# Mutating a minibinder against a Thalassobacter anti-sigma B factor

The target is an anti-sigma B factor from Thalassobacter, possibly a single domain of it: MSPQTLIDCAFPGTFAHVSDHLKKLQVELERNAVEPEPKDDILIVLAELLNNIVEHGYCASGKGNIHLTVHAHKRPDKNAVYIRTVDQGPPVPADALIGASLPSLTKDIQDMPEGGFGWFMIHTLTDSINYERIDDENRFTCCVGF

The starting design is a 78-residue minibinder: MKKSNRVFSEKQLEIIRLPAKFLMKVRSEEDVEKIKEKGVEFIEENKKKFNEDEQKWLESLHERYLEKFIKKVEERNQ

Structure prediction before any mutation:
């Protein structure tokens, strides 16, 4: 009944480290008997979130860390996984987050940038996502219920 | 940078992103039955290039993500 910490660590904001930590979460979700469908959804959300942070925040500089925390809350009637990330990249433009949910000319283009699909996927798949910019840090919290 | 050892392969990422492409195209549509109708057409058009297991997975992803999206459309209209 108590929350279970699946991941709590910091790593360099590179695609290679993102890949490593997605594999780590996959193992932890399986170890905690999360069913295949919610496991896939959780991994998709995290993959898009971490890739957006690297692409938006660290790709140009090549420097910075991501602090990733993942908790599982298992209940007889409802389960949820909470994902939190902290990075020191530039602020995420509000139109990037809002544009993923609004009509735009980009909806007529089949080859949208991965970042655009990424934010839209995160908004679609999560029960909630919250973004805060505090003390030169981007802080994301999202919840995947199942 | 090369991403060859991800949890999801390149083909799996292609499949995962198809429901997102559809939902992005219909995100301003408020007629739920029209969204569902267009969804059937989109999945039928795009699934043919995949094998049976991949098609089942695509259909499962679409169904689950569409349900979440429609719930948000309905909440937005309240």

The site is mostly helical. The binder's N-terminal loop runs along target Phe15, Ser19, Leu22 and Lys23, while its first helix covers a hydrophobic patch around target Phe117, Phe120 and Met121. Its third helix stretches from the target's acidic Glu37, Asp40 and Asp41 to a helix end near target Leu125.

All structures here are computed, and every change in binding is a prediction rather than a measurement. Each variant mutates the working design, the best binder so far, and is compared with it.

## 1. K21Q

K21Q, in helix 1, is predicted to be tolerated but brings no gain, so the starting design stays. Glutamine lies against target Phe117 as lysine does, suggesting that this contact needs no charge. Binder Arg17 loses its salt bridge to target Glu114 at no evident cost.

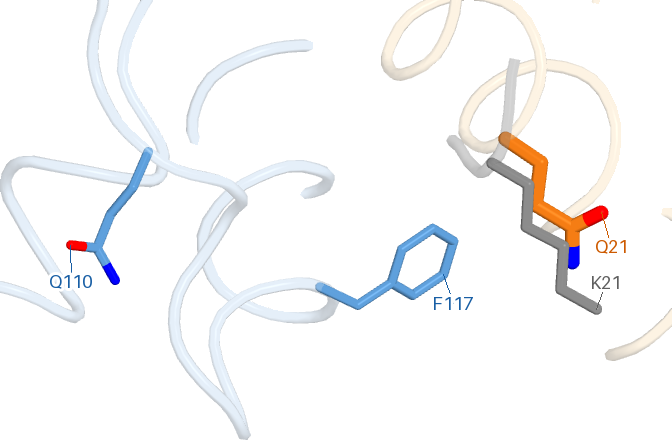
K21Q, with the old side chain in gray, the new one in orange, and target Gln110 and Phe117 in blue. The close-ups each come from a single predicted structure, whose polar contacts are dashed; some don't hold up in repeat predictions, and the text doesn't count them.

## 2. K68Y

K68Y, in helix 3, is predicted to bind far worse and is dropped. The lysine rests on target Leu125 and hydrogen-bonds to its backbone. The variant cannot be placed reliably on the target, so the tyrosine's contacts are unknown. A rigid ring may fit this helix end less well than a slender, flexible amine.

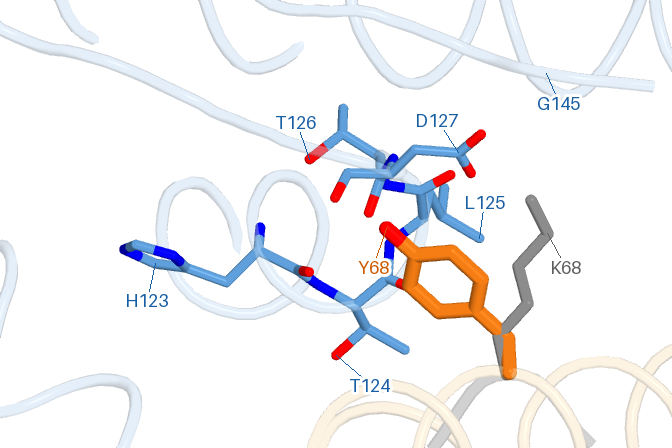
K68Y laid onto the earlier design's pose, with target His123 through Asp127 and Gly145.

## 3. K2R and W57Y

Together, K2R in the N-terminal loop and W57Y in helix 3 are computed to be favorable, and both enter the working design. Neither lysine nor arginine at binder position 2 holds a steady contact here, and tyrosine keeps the tryptophan's hydrogen bond to target Asp40. Binder Phe8 gains contact with that aspartate, while binder Lys3 leaves target Phe15. These shifts do not clearly explain the gain, and neither mutation can be credited alone.

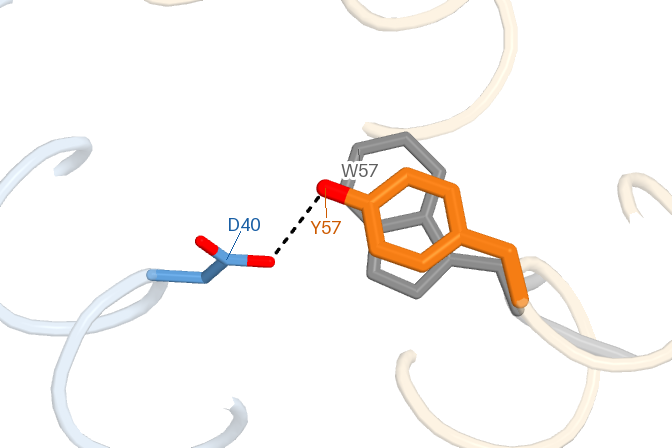
W57Y beside target Asp40.

## 4. L61R

L61R, in helix 3, gives a large predicted gain and is carried forward. The leucine has no lasting contact with the target. Arginine forms a salt bridge with target Asp41, hydrogen-bonds to the backbone of Glu37 and lies against Ile44. It probably suits this spot because its charged tip complements the acidic patch while its long stem can cover the neighboring hydrophobic surface.

The N-terminal loop also engages further: binder Asn5 meets target Ser19 and Leu22, and binder Arg6 pairs with target Asp20.

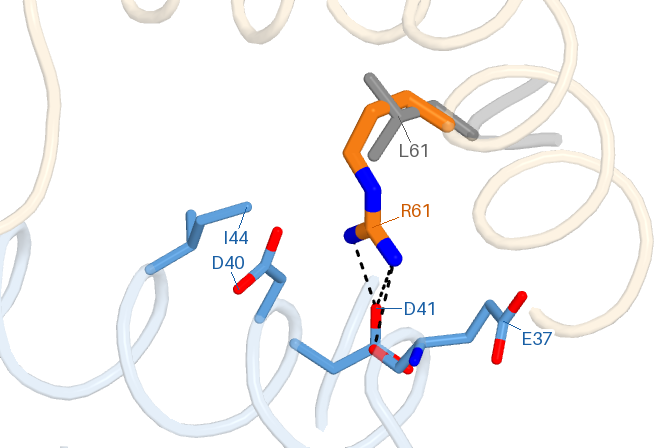
L61R among target Glu37, Asp40, Asp41 and Ile44.

## 5. M24S

M24S, in helix 1, is expected to leave affinity about the same and is not kept. Methionine spans target Ile109, Met112, Phe117 and Phe120, whereas serine reaches only Phe120. Binder Arg27 also loses its hydrogen bond to the backbone of target Thr106. A salt bridge gained between binder Arg17 and target Glu48 may compensate, but it is unclear why shedding so much packing costs so little.

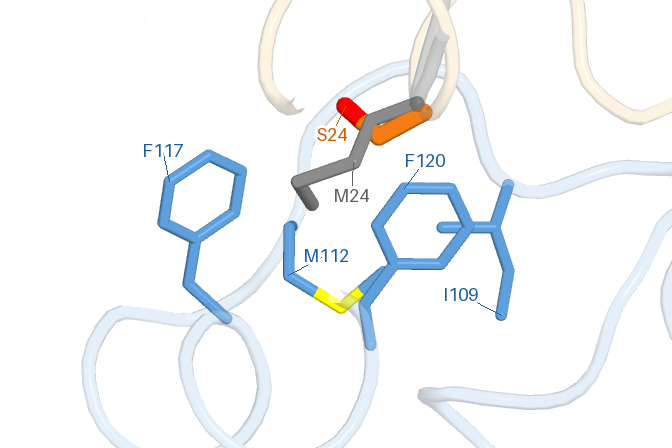
M24S with target Ile109, Met112, Phe117 and Phe120.

## 6. S60R

S60R, in helix 3, is computed to be neutral, leaving the working design unchanged. Serine only grazes target Glu37, while arginine forms a salt bridge with it. Binder Arg61 and Arg64 already engage this acidic patch, so another positive charge may have little to add.

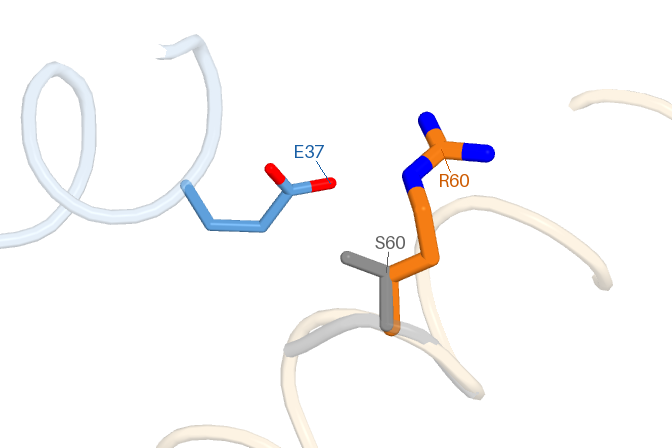
S60R beside target Glu37.

## 7. M1L and M24S

Combining M1L at the N-terminus with M24S is expected to reduce affinity, and the pair is dropped. Binder Met1 brushes target Glu48 and Asn51, and the leucine instead makes a backbone hydrogen bond to Glu48. Binder Ser24 again retains only target Phe120. Along the loop, binder Asn5 leaves target Ser19 and Leu22, and binder Val7 leaves target Lys23. Since M24S alone is tolerated, suspicion falls on M1L or the combination.

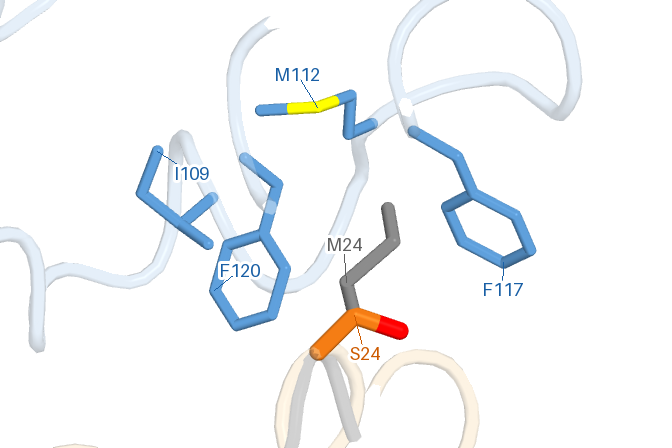
M24S facing target Ile109, Met112, Phe117 and Phe120.

## 8. R6S and R27V

The loop mutations R6S and R27V are predicted to be tolerated together, with no advantage, and are not kept. Binder Ser6 gives up the arginine's salt bridge to target Asp20 and its contact with Lys23, but keeps the backbone hydrogen bond to target Ser19 and adds further hydrogen bonding there. Binder Val27 settles against target Pro103 in place of Thr106 and Lys107. The new contacts may roughly offset the old.

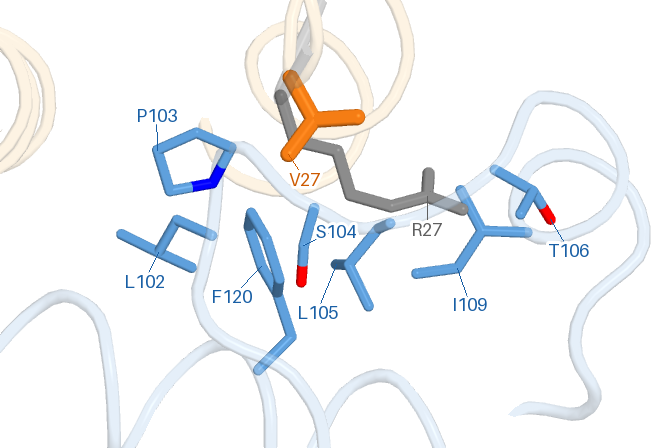
R27V with target Leu102 through Thr106, Ile109 and Phe120.

## 9. M1F and R17L

M1F with R17L, in helix 1, produces a large predicted loss and is discarded. Phenylalanine lies against target Glu48, which methionine only skims, and binder position 17 switches from target Phe117 to Met121. Binder Asn5 loses its packing, and binder Arg6 its backbone hydrogen bond to target Ser19. A loosened loop may contribute, though this variant cannot separate the mutations.

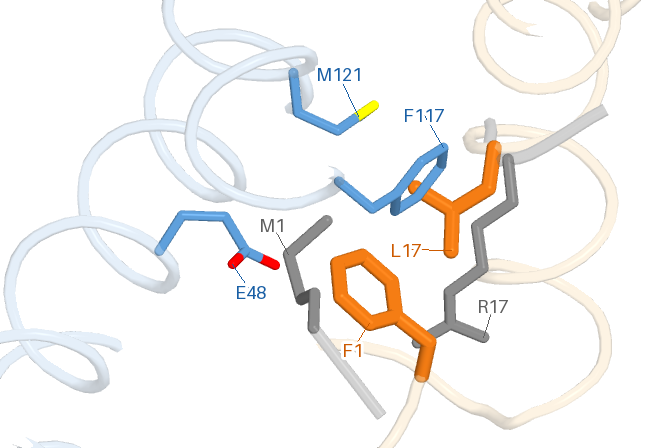
M1F and R17L with target Glu48, Phe117 and Met121, the old binder laid onto the new pose.

## 10. M1L and K72S

M1L paired with K72S, in helix 3, is computed to be unfavorable, so the working design stands. Neither new residue keeps a steady hold on the target. Binder Lys72 hydrogen-bonds to the backbone of target His123 and Thr126, which serine is presumably too short to reach. Binder Arg6 also loses its bonds to target Ser19 and Asp20. Either mutation could account for the result.

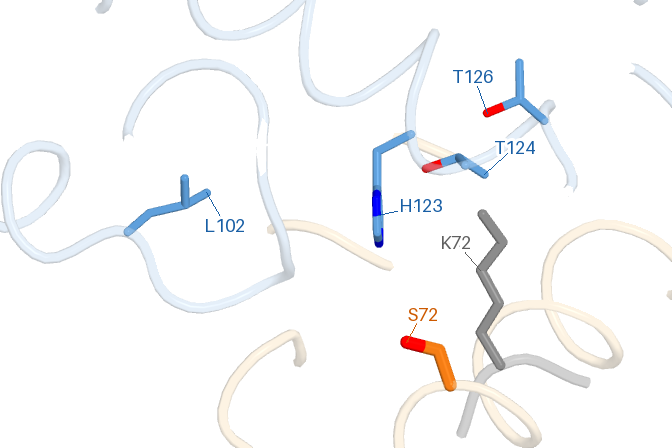
K72S with target Leu102, His123, Thr124 and Thr126.

## 11. R6S

On its own, R6S is predicted to bind about as well as the working design and is not adopted. Serine again trades the salt bridge to target Asp20 for extra hydrogen bonding to Ser19. The backbone hydrogen bond to target Ser19 survives with either residue, and may matter more than the charge.

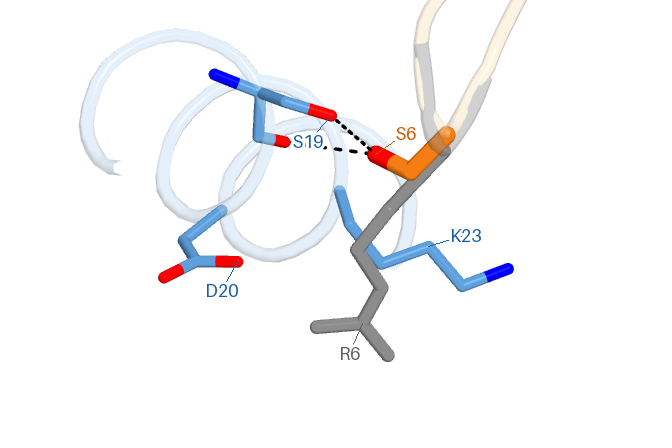
R6S beside target Ser19, Asp20 and Lys23.

## 12. R6S and R64H

Little change in affinity is expected from R6S with R64H, in helix 3, and neither is retained. Binder Ser6 bonds to target Ser19 as before. At binder position 64, histidine replaces the salt bridge to target Asp41 with hydrogen bonds and packing to both Glu37 and Asp41. A polar partner seems sufficient here, at least with binder Arg61 nearby.

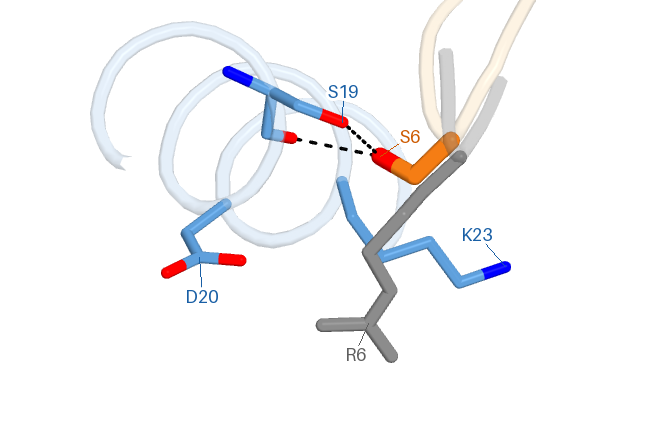
R6S with target Ser19, Asp20 and Lys23.

## 13. K21Q and E30N

K21Q with E30N, in the loop after helix 1, is computed to be neutral, and the working design stays. Glutamine again preserves the contact with target Phe117, and binder position 30 has no steady partner with either side chain. Binder Arg27 loses its hydrogen bond to target Thr106, as it does in several other neutral variants, so that bond appears dispensable.

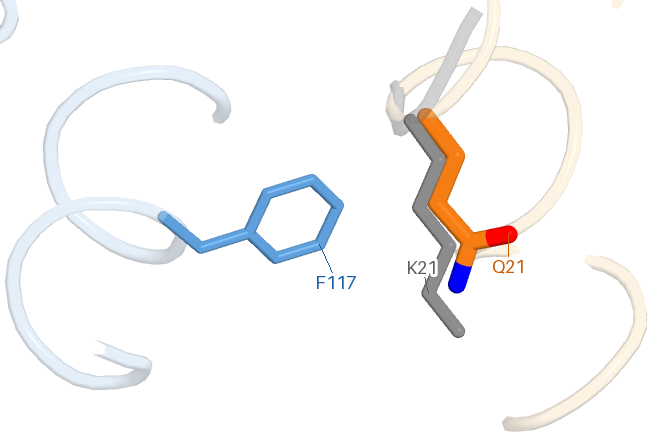
K21Q beside target Phe117.

## 14. R17L

R17L alone is predicted to be severely damaging and is dropped. Leucine contacts target Met121 in place of Phe117, while binder Asn5 and Arg6 lose their hold on target Ser19. This mutation is enough to account for a loss like that in variant 9.

The arginine pairs with target Glu48 and Glu114 in the starting model, and with Glu48 in some later ones. Its charge may therefore matter, although the working design shows no such bridge.

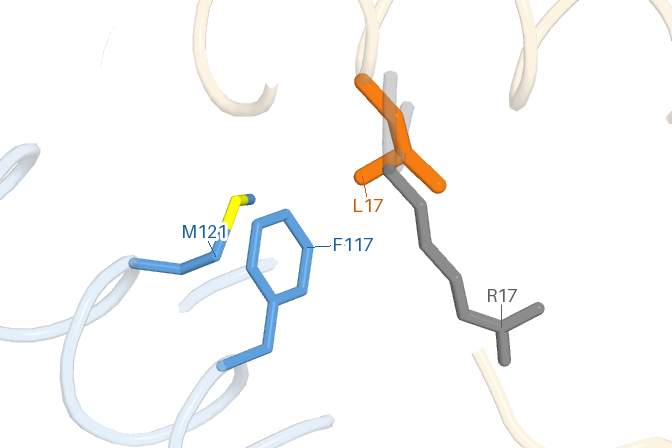
R17L with target Phe117 and Met121.

## 15. R17L and S28L

R17L together with S28L, in the loop after helix 1, is predicted to bind far worse and is set aside. Binder Leu28 reaches target Pro103, whereas serine only grazes Thr106 and Lys107. The N-terminal loop shifts, with binder Ser4 engaging target Val18 and Ser19 as binder Asn5 and Arg6 lose contacts. Binder Leu17 stays on target Phe117 this time, which suggests that touching the ring cannot replace what arginine supplies.

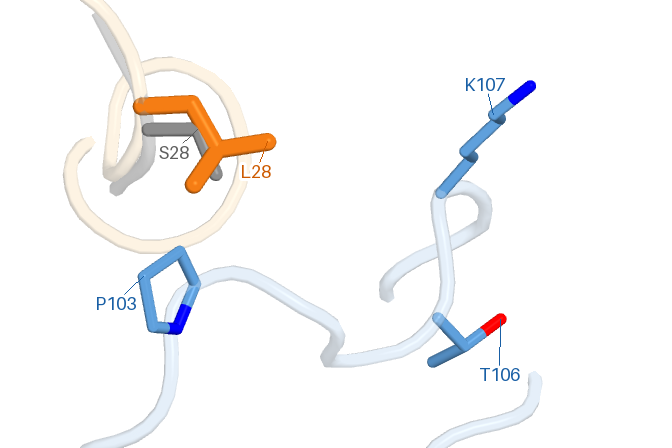
S28L with target Pro103, Thr106 and Lys107.

## 16. M1L

By itself, M1L gives a predicted loss and is not kept. Methionine's light touch on target Glu48 and Asn51 disappears. Binder Ser4 moves onto target Val18 and Ser19, while binder Asn5 leaves target Ser19 and Leu22, and binder Arg6 leaves target Lys23. The cost may come from this rearrangement, since every variant at binder position 1 disturbs Asn5. M1L could also explain variants 7 and 10, leaving the effect of K72S unresolved.

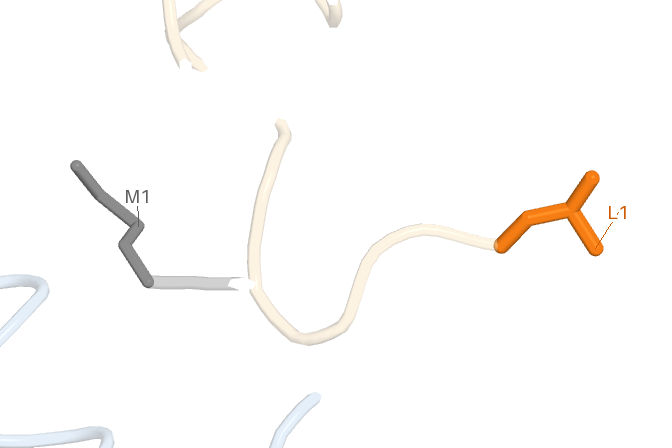
M1L with the old binder laid onto the new pose and no target residue near enough to draw.

## 17. L23I and S28V

L23I in helix 1, combined with S28V, is expected to reduce affinity and is dropped. Isoleucine keeps the leucine's contact with target Phe120, and valine just brushes target Pro103 instead of Thr106 and Lys107. Nearby, binder Met24 loses target Phe117. Branching close to the backbone might disturb the local fit, but neither mutation is tested alone.

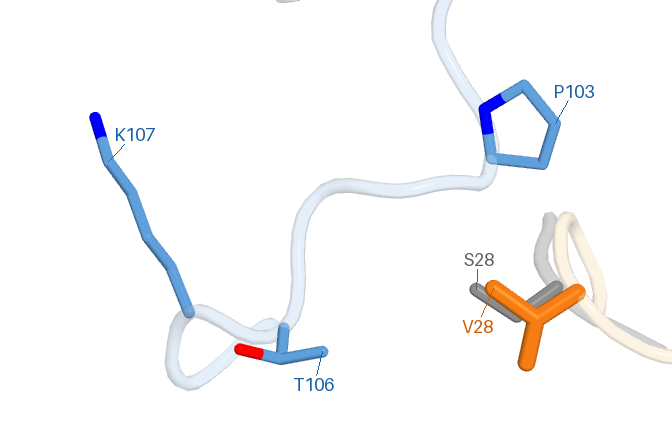
S28V near target Pro103, Thr106 and Lys107.

## 18. R61E and K71L

R61E and K71L, both in helix 3, are computed to be strongly unfavorable and are discarded. Glutamate forfeits the arginine's contacts and puts a negative charge beside target Asp40 and Asp41. Leucine removes the like-charge approach of binder Lys71 to target Lys78 but makes no steady contact, and the binder's N-terminal loop loses contacts with target Ser19 and Leu22. Given variant 4, charge reversal is the likelier cause, though it is not isolated here.

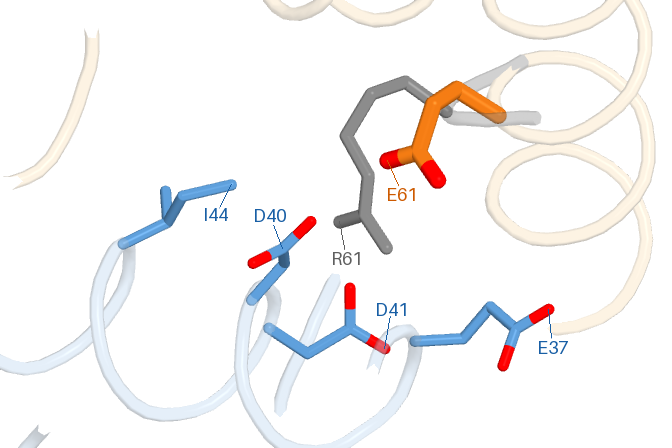
R61E among target Glu37, Asp40, Asp41 and Ile44.

## The final design and what the target wants

The best design overall is variant 4, carrying K2R, W57Y and L61R: MRKSNRVFSEKQLEIIRLPAKFLMKVRSEEDVEKIKEKGVEFIEENKKKFNEDEQKYLESRHERYLEKFIKKVEERNQ

It is predicted to bind far better than the start, and its interface is modelled with confidence. In this complex, binder Arg2 forms a salt bridge with target Glu55.

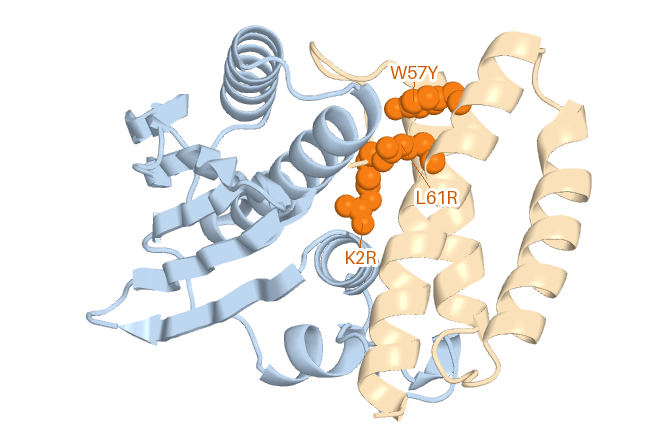
The final complex, with the target in pale blue, the binder in pale orange, and the K2R, W57Y and L61R side chains as orange spheres.

The predictions most clearly favor arginine at binder position 61, where it meets the target's acidic patch and Ile44, and at binder position 17, near target Phe117. They also prefer lysine to tyrosine at binder position 68, and methionine to leucine at position 1.

Around these, the modelled interface rests on hydrophobic binder residues: Phe8 and Ile16 on target Ile44, and binder Ala20, Leu23 and Tyr65 across target Phe117, Phe120, Met121 and Leu125. Hydrogen-bond donors at binder positions 57 and 72 serve target Asp40 and the backbone near His123. None of these is tested in isolation. Binder positions 6, 21, 24, 27, 30, 60 and 64 accept the substitutions tried without predicted benefit, so an added contact need not mean a better design.

The predictions argue against leucine at binder position 17, a bulky ring at 68, the pairing of L23I with S28V and, most likely, negative charge at 61. They tend to favor designs that keep the binder's N-terminal loop seated, with Asn5 against the target's Ser19 and Leu22.